The target is a DUF4258 domain-containing protein from the PVC group of bacteria, DUF being the label for a domain of unknown function. The binder is an antibody Fv, a heavy and a light variable domain, and each chain is numbered straight through from its first residue.

Target: MRRETRSTPSKPINISGHARFEMRRRGIQQVEIERVVRSPEQVLPSRKGRDIYQSRIGARAGLLLRVIVKEAATAYHVVTAYKTSKIAKYWKPS

The site is largely strand, and much of it is charged. Target Arg47, Lys48 and Arg50 supply positive charge, with Asp51 as a negative spot beside them. Around these lie greasier patches: Leu44 and Pro45, Ile68 with Val79 and Thr80, and Ala72 with Ala73. Tyr82, Lys89, Tyr90 and Lys92 lie toward the edges.

Starting design: VH: EVKLEESGGGLVQPGGSMKLSCAASGFSITNIGMDWVRQSPEKGLEWVAEIDAAFDGYATNYAESVKGRFTISRDDSRSVVYLQMNNLKPEDTGIYYCTGLGFAYWGQGTTLTVSS VL: DIVLTQSPASLAVSLGQRATISCRASESIYDDIRNYLNWFQQKAGQPPKFLIYAGSRRLSGVPARFSGSGSGTDFSLIIHPVEEDDTAVYFCQQVLKIPLTFGGGTKLEIK

Here is the predicted structure of the unmutated complex.
């Protein structure tokens, strides 16, 4: 009970040099990445032990932020990220 | 609306060549790794080849049974993946599926028959 | 290569009951973070349909009556309650090591 209220440091989020380059080029803020990795609306499988963490963002939830993540014991490793307005083709209905 | 569609299968003699295409419609494959998987009654489902997205350097890998004979490639601007198959053998006979997004999406398949 | 052995080869289950399909890997496919095991459903004349990844994670849109369990070398797909629409062949797949490999399949029929 008491342990559940103790704040455990969140597993760090490491963003690769390639992902930082793509974020700058695509206008993706670090806070958006952290939000999606910490609280994704959906997680989908990818390759090589990676998953796609994704959430709808922007006005009227008109964009989907997709973040490619490899989870390790010590960190989440962000491989790349991109935004798309083509939500229906990537969004899995519940 | 979102589709993977294979084409290019058919009947070919042993030793022959064939090129399969997989066209993605309704989405771009630029950020997606892609695979070919084949299926036959004798061997079941068999992974054949993979090609990574550009951000992973377009790296390729092949099943040992096809290495040196098959080449996977992609044209991201056209959203198409290819499988060039040379020196075909009867054991290459089967339905060839294109698949993507960690095997979440599959085409309907195209049938290759290698027979004399 | 990592060999996946499915059992049984075929299974007949009454409507509303539990079906359990096993997949055993010839070596561990767990890397202390993730089990690299997928489950697929294939109906006659159709491509495989993805159900479960990472051993137990259901894709969005897959009914809750499908569940995956196990770790390391021993995995199960559980379907409960079984419905008529579940008549299909079920395959496991490992994605830890190249070549990626599939199990031989388990045919499920509804009695």
């Amino acid at each position: 009970m008491r342990r559940e209220t103790r704040s455990t440091p969140s597993k760090p989020i490491n963003i690769s040099g390639h992902a930082r380059f793509e974020m700058r080029r695509r206008g993706i803020q670090q806070v958006e990445i952290e939000r999606v990795v910490r609280s994704p609306e959906q997680v989908l499988p990818s390759r090589k032990g990676r998953d796609i963490y994704q959430s709808r963002i922007g006005a009227r939830a008109g964009l989907l932020l997709r973040v490619i993540v490899k989870e390790a014991a010590t960190a989440y490793h962000v491989v790349t990220a991109y935004k798309t307005s083509k939500i229906a083709k990537y969004w899995k209905p519940s | 609306e979102v589709k993977l569609e294979e084409s290019g299968g058919g009947l070919v003699q042993p030793g022959g060549s064939m090129k399969l295409s997989c066209a993605a419609s309704g989405f771009s494959i630029t950020n997606i790794g892609m695979d070919w998987v084949r299926q036959s009654p004798e061997k079941g489902l068999e992974w054949v080849a993979e090609i990574d997205a550009a951000f992973d350097g377009y790296a390729t890998n092949y099943a040992e049974s096809v290495k040196g004979r098959f080449t996977i490639s992609r044209d991201d601007s056209r959203s198409v993946v290819y499988l060039q198959m040379n020196n075909l053998k009867p054991e290459d006979t089967g339905i060839y599926y294109c698949t993507g997004l960690g095997f979440a999406y599959w085409g309907q398949g195209t049938t290759l028959t290698v027979s004399s | 290569d990592i060999v996946l052995t499915q059992s049984p080869a075929s299974l007949a289950v009454s409507l509303g009951q539990r079906a359990t399909i096993s997949c055993r890997a010839s070596e561990s496919i767990y890397d202390d973070i993730r089990n690299y095991l997928n489950w697929f459903q294939q109906k006659a004349g159709q491509p495989p349909k993805f159900l479960i990844y990472a051993g137990s994670r259901r894709l969005s849109g897959v009914p809750a009556r499908f569940s995956g369990s196990g770790s390391g070398t021993d995995f199960s797909l559980i379907i409960h309650p079984v419905e008529e629409d579940d008549t299909a062949v079920y395959f496991c797949q490992q994605v830890l090591k190249i070549p990626l490999t599939f199990g031989g399949g388990t045919k499920l029929e509804i009695k």

In this first template, heavy Asp35, Glu50 and Asp52 form salt bridges with target Arg47, and heavy Asp56 does so with Arg50. Light Arg34 and Arg57 pair with Asp51. Every verdict on binding below is a prediction that rests on a modelled interface; the structures are computed too, and nothing here is measured.

Problem: Light Tyr53 is a framework residue beside the second light-chain loop. What happens with the edit Y53K?

Solution: The edit is predicted to weaken binding by a large margin, so the template stays as it is. Tyr53 packs on target Pro45, and its side chain hydrogen-bonds to the backbone of Val43. With lysine, the model finds no placement it can trust, so there are no new contacts to read. A likely reason is that a flexible charged chain cannot replace an aromatic ring against proline.

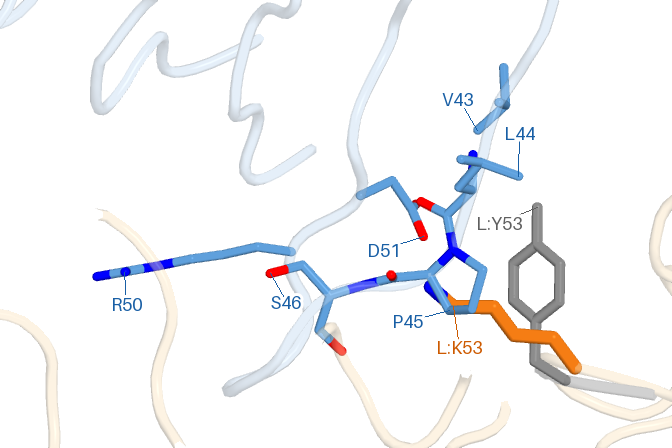
Light Y53K laid onto the earlier design's pose, with the old side chain gray, the new one orange and target residues including Val43 and Pro45 blue. Only one of the repeated predictions is pictured each time, with dashes for its possible hydrogen bonds; the text counts only contacts that most of the models share.

Problem: Heavy Asn31 sits in the first heavy-chain loop, CDR-H1. What does N31H do?

Solution: This variant is predicted to strengthen binding, and His31 joins the template. Asn31 packs on target Tyr82, and so does His31. Elsewhere, the backbone of heavy Gly33 gains a hydrogen bond to Arg47, and heavy Leu101 now packs on Leu44. The gain probably owes something to histidine's aromatic ring, which suits a tyrosine neighbor better than a small amide does.

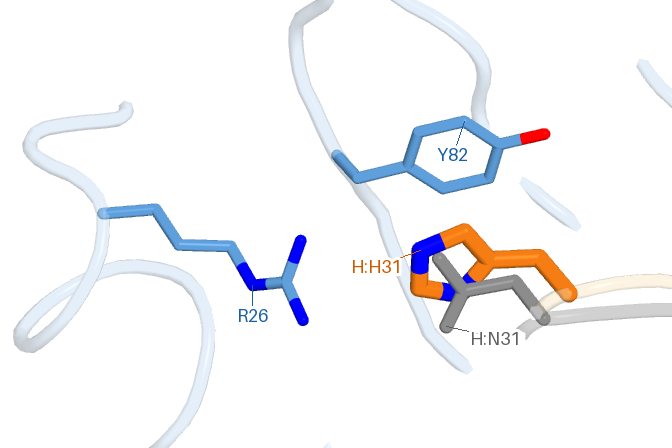
Heavy N31H, shown with target Arg26 and Tyr82.

Problem: Heavy Asp35, also in CDR-H1, faces target Arg47. Can D35E, which keeps the charge but lengthens the side chain, do the same job?

Solution: Not quite: the edit is predicted to weaken binding, and Asp35 stays. The salt bridge with Arg47 survives, and Glu35 also packs on that arginine. What disappears is the hydrogen bond from heavy Gly33's backbone to Arg47. The extra length may disturb a close fit, since the charge itself is unchanged.

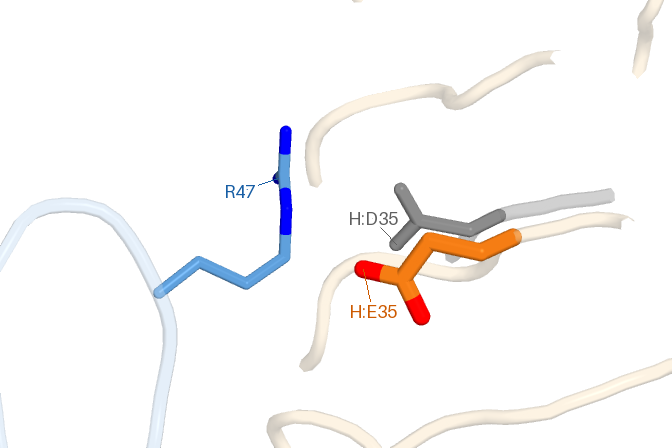
Heavy D35E beside target Arg47.

Problem: Heavy Asp56 lies in CDR-H2, near target Arg50. What if D56Y trades its charge for an aromatic ring?

Solution: Binding is predicted to weaken severely, and the template keeps Asp56. The aspartate makes a salt bridge with Arg50; Tyr56 packs on the same arginine and hydrogen-bonds to it. Around it, heavy Asp52 picks up a salt bridge with Arg50 but gives up the one with Lys48, and heavy Phe55 no longer packs on Thr80. Losing a negative charge among basic target residues is the probable cost.

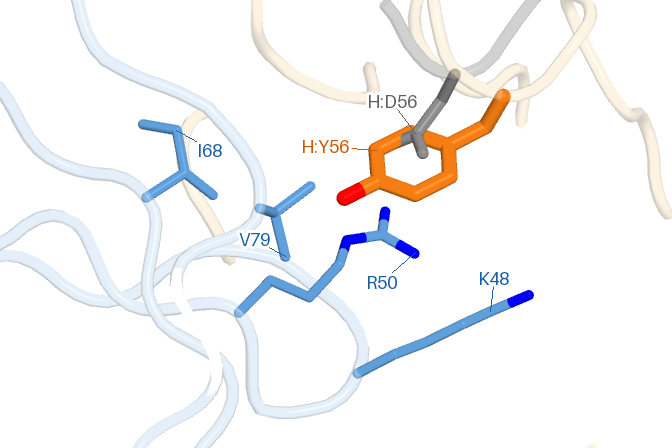
Heavy D56Y, shown with target Lys48, Arg50, Ile68 and Val79.

Problem: Heavy Glu50, at the start of CDR-H2, is another partner of target Arg47. What does the charge reversal E50K do?

Solution: It is predicted to weaken binding greatly, so Glu50 remains in the template. Glu50 holds Arg47 through a salt bridge. For the lysine variant the model gives no dependable arrangement, and the new contacts are unknown. Like charges repel, and a lysine facing Arg47 with Lys48 nearby plausibly accounts for the loss.

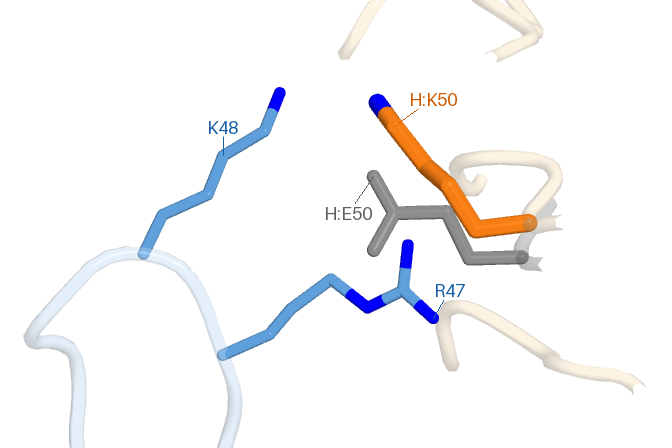
Heavy E50K, shown with target Arg47 and Lys48.

Problem: Heavy Gly102 is in CDR-H3 and has no side chain beyond a hydrogen. How does the interface take G102K?

Solution: Badly, by prediction: the edit is expected to weaken binding by a wide margin, and the glycine stays. Gly102 makes only slight contact with target Pro45 and Ser46, so little is lost directly. With lysine, though, the modelled complex has no reliable pose. The likely trouble is what is added, a long, positively charged chain close to a target surface that is itself basic.

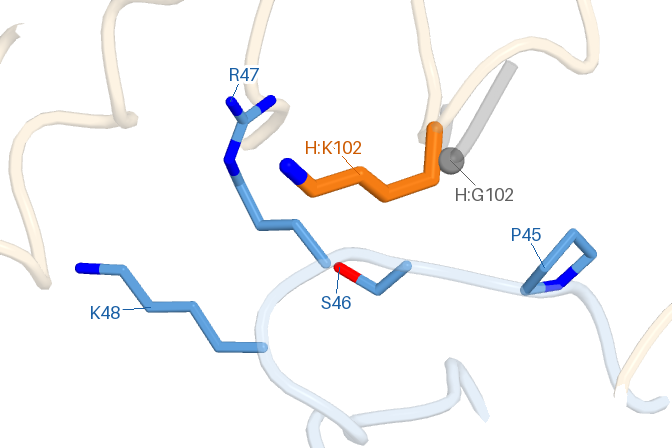
Heavy G102K laid onto the earlier design's pose, near target Pro45, Ser46, Arg47 and Lys48.

Problem: Light Arg34 is in CDR-L1, close to target Asp51. Can the greasy side chain of R34I stand in for it?

Solution: The variant is predicted to weaken binding heavily, and Arg34 is kept. The arginine packs on target Gly49 and forms a salt bridge with Asp51. Once it is isoleucine, no trustworthy placement emerges. Isoleucine carries no charge, so it cannot answer Asp51, which is the simplest explanation.

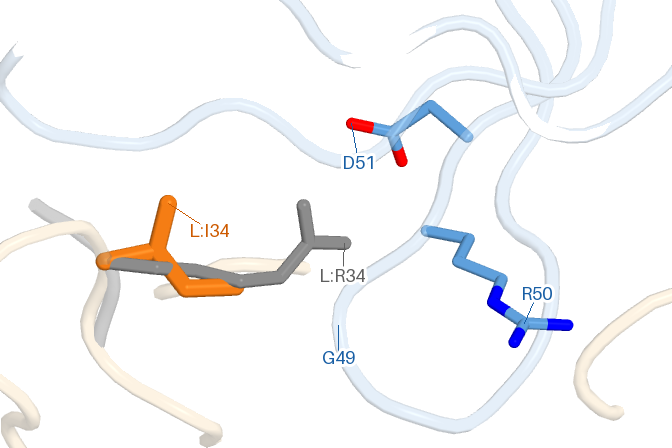
Light R34I laid onto the earlier design's pose, near target Gly49, Arg50 and Asp51.

Problem: Heavy Asp52 in CDR-H2 reaches two basic target residues. Does it matter if D52E makes the acid longer?

Solution: Hardly: predicted binding is about the same, and the template does not change. Asp52 forms salt bridges with target Arg47 and Lys48. Glu52 keeps both and packs on Arg47 as well, while the hydrogen bond from heavy Gly33's backbone to Arg47 is lost. The retained negative charge may be why the edit is tolerated.

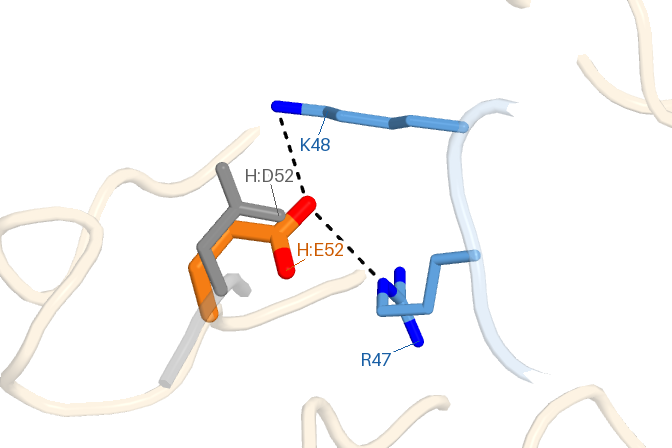
Heavy D52E, shown with target Arg47 and Lys48.

Problem: Light Leu59 is in CDR-L2, at the edge of the patch formed by target Leu44 and Pro45. What follows from the smaller side chain of L59V?

Solution: This edit is predicted to weaken binding, so Leu59 stays for now. Leucine only grazes Leu44 and Pro45, and valine has no lasting contact with the target at all. Further off, light Tyr53 loses its hydrogen bond to the backbone of Val43, and heavy Leu101 stops packing on Leu44. A shorter side chain probably reaches too little of this greasy patch.

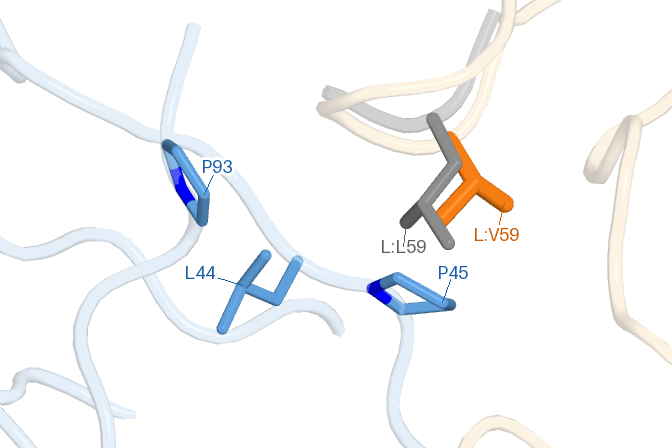
Light L59V, shown with target Leu44, Pro45 and Pro93.

Problem: Back at light Arg34, leucine has a different shape from isoleucine. Does R34L fare differently?

Solution: No, it is again predicted to weaken binding by a large amount, and the template holds. The same contacts are at stake, packing on target Gly49 and the salt bridge with Asp51, and again the model offers no firm pose for the variant. Changing the shape of the greasy chain does not restore the missing positive charge.

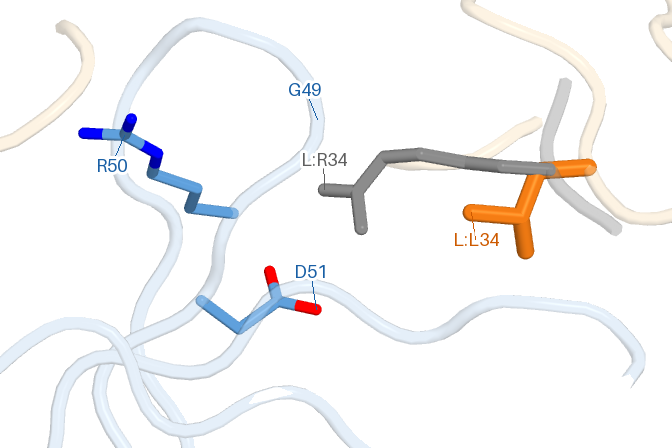
Light R34L laid onto the earlier design's pose, near target Gly49, Arg50 and Asp51.

Problem: Heavy Phe55, in CDR-H2, meets the greasy part of the target. Is F55V, greasy but much smaller, enough?

Solution: Predicted binding weakens sharply, and Phe55 remains. The phenylalanine packs on target Ile68, Val79 and Thr80. The valine variant yields no settled arrangement to compare with it. Valine is still hydrophobic, so the shortfall is more likely one of size: it can cover less of that surface than an aromatic ring.

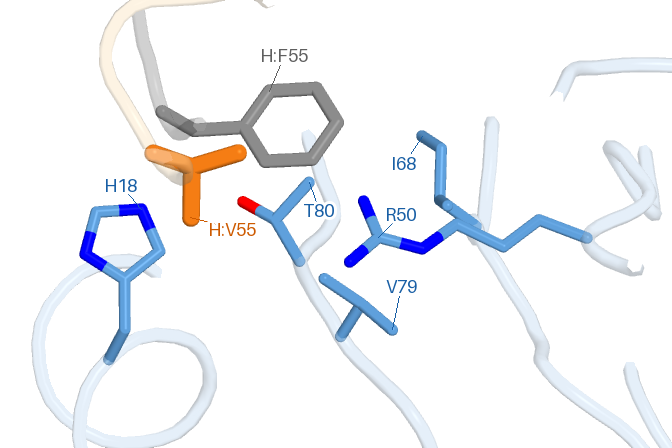
Heavy F55V, shown with target His18, Arg50, Ile68, Val79 and Thr80.

Problem: R34G removes the side chain of light Arg34 altogether. Does an empty position do better than a greasy one?

Solution: It does not; the edit is predicted to weaken binding by a wide margin, and Arg34 stays. Glycine can supply neither the charge for target Asp51 nor the side-chain packing on Gly49, and the model again fails to place the variant firmly. Isoleucine, leucine and glycine differ in bulk but all lack a positive charge, which fits all three results.

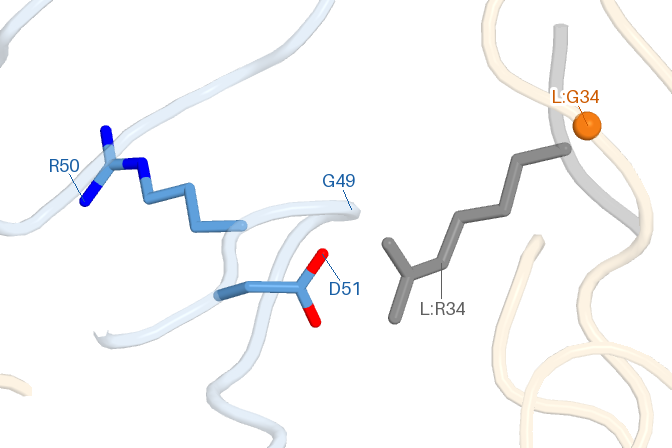
Light R34G laid onto the earlier design's pose, near target Gly49, Arg50 and Asp51.

Problem: Light Arg57, in CDR-L2, is the second partner of target Asp51. Can R57S, small and polar, replace it?

Solution: The prediction is much weaker binding, so the arginine is retained. Arg57 makes a salt bridge with Asp51, and no reliable pose is found with serine there. Serine is polar but uncharged and short, so it probably cannot make up for the lost charge pair, even with light Arg34 still present.

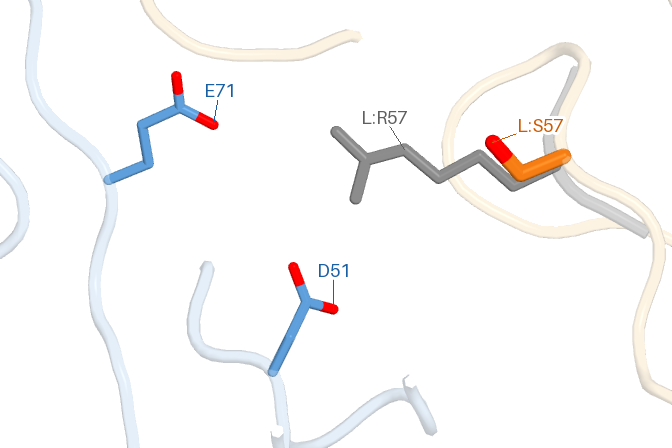
Light R57S laid onto the earlier design's pose, near target Asp51 and Glu71.

Problem: Light Leu59 comes up once more, this time with a large aromatic side chain. What does L59W do?

Solution: It is predicted to strengthen binding by a large margin, and Trp59 enters the template beside heavy His31. Where leucine only brushes target Leu44 and Pro45, tryptophan packs on both and on Lys92. Heavy Leu101 loses its packing on Leu44 and Ile52, a cost that the change evidently outweighs. The broad ring system likely covers more of the patch.

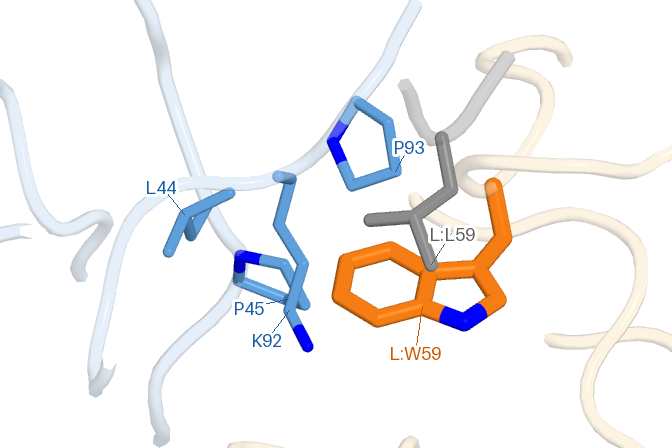
Light L59W, shown with target Leu44, Pro45, Lys92 and Pro93.

Problem: Light Asp31 is in CDR-L1. What can D31E, one acid for another, change?

Solution: The edit is predicted to strengthen binding, and Glu31 is carried forward. Neither side chain holds a steady contact with the target, so the contacts do not explain the gain directly. The neighboring light Asp32 does now pack on target Ala72 and hydrogen-bond to the backbone of Ala73. Glu31 may favor that arrangement indirectly, but this remains a guess.

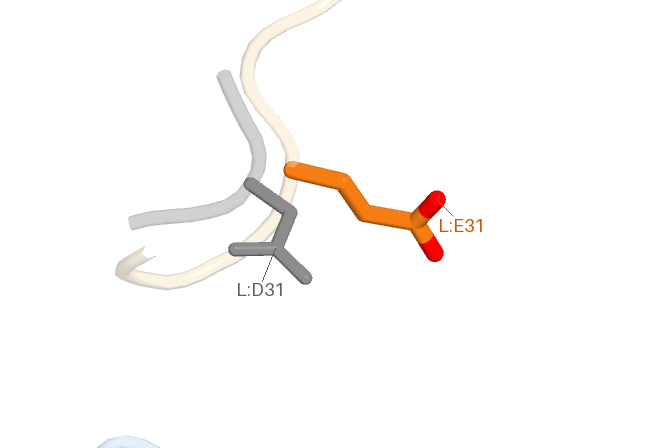
Light D31E, with no target residue close enough to be drawn.

The best design overall carries heavy N31H + light L59W + light D31E, and its predicted binding is far stronger than that of the start.

Final design: VH: EVKLEESGGGLVQPGGSMKLSCAASGFSITHIGMDWVRQSPEKGLEWVAEIDAAFDGYATNYAESVKGRFTISRDDSRSVVYLQMNNLKPEDTGIYYCTGLGFAYWGQGTTLTVSS VL: DIVLTQSPASLAVSLGQRATISCRASESIYEDIRNYLNWFQQKAGQPPKFLIYAGSRRWSGVPARFSGSGSGTDFSLIIHPVEEDDTAVYFCQQVLKIPLTFGGGTKLEIK

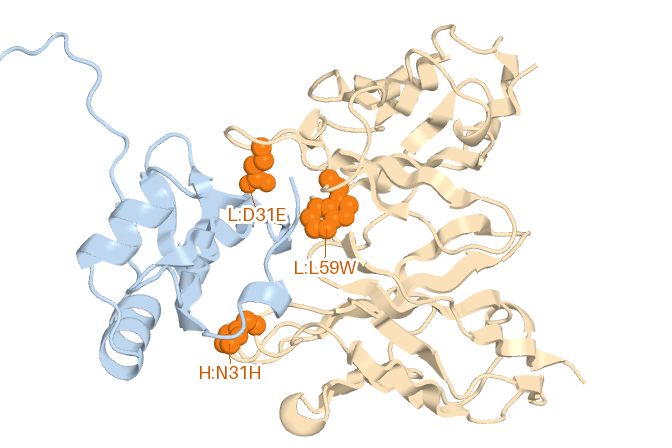
The whole final complex, with the target pale blue, the binder pale orange and the side chains that differ from the start as orange spheres.

What does this target want from a binder? The predictions favor matching its charges first. Target Arg47, Lys48 and Arg50 call for acids at heavy 35, 50, 52 and 56: aspartate is preferred over glutamate at 35, either serves at 52, and lysine at 50 or tyrosine at 56 is best avoided. Target Asp51 calls for arginine at light 34 and 57; uncharged replacements fail at both, though lysine is untried. The greasy patches favor large aromatic side chains, with phenylalanine at heavy 55, tyrosine at light 53 and above all tryptophan at light 59, where valine does worse than leucine. Histidine at heavy 31 suits Tyr82, and heavy 102 is better left as glycine than given a lysine. Glutamate at light 31 also helps in the predictions, for reasons the contacts leave open.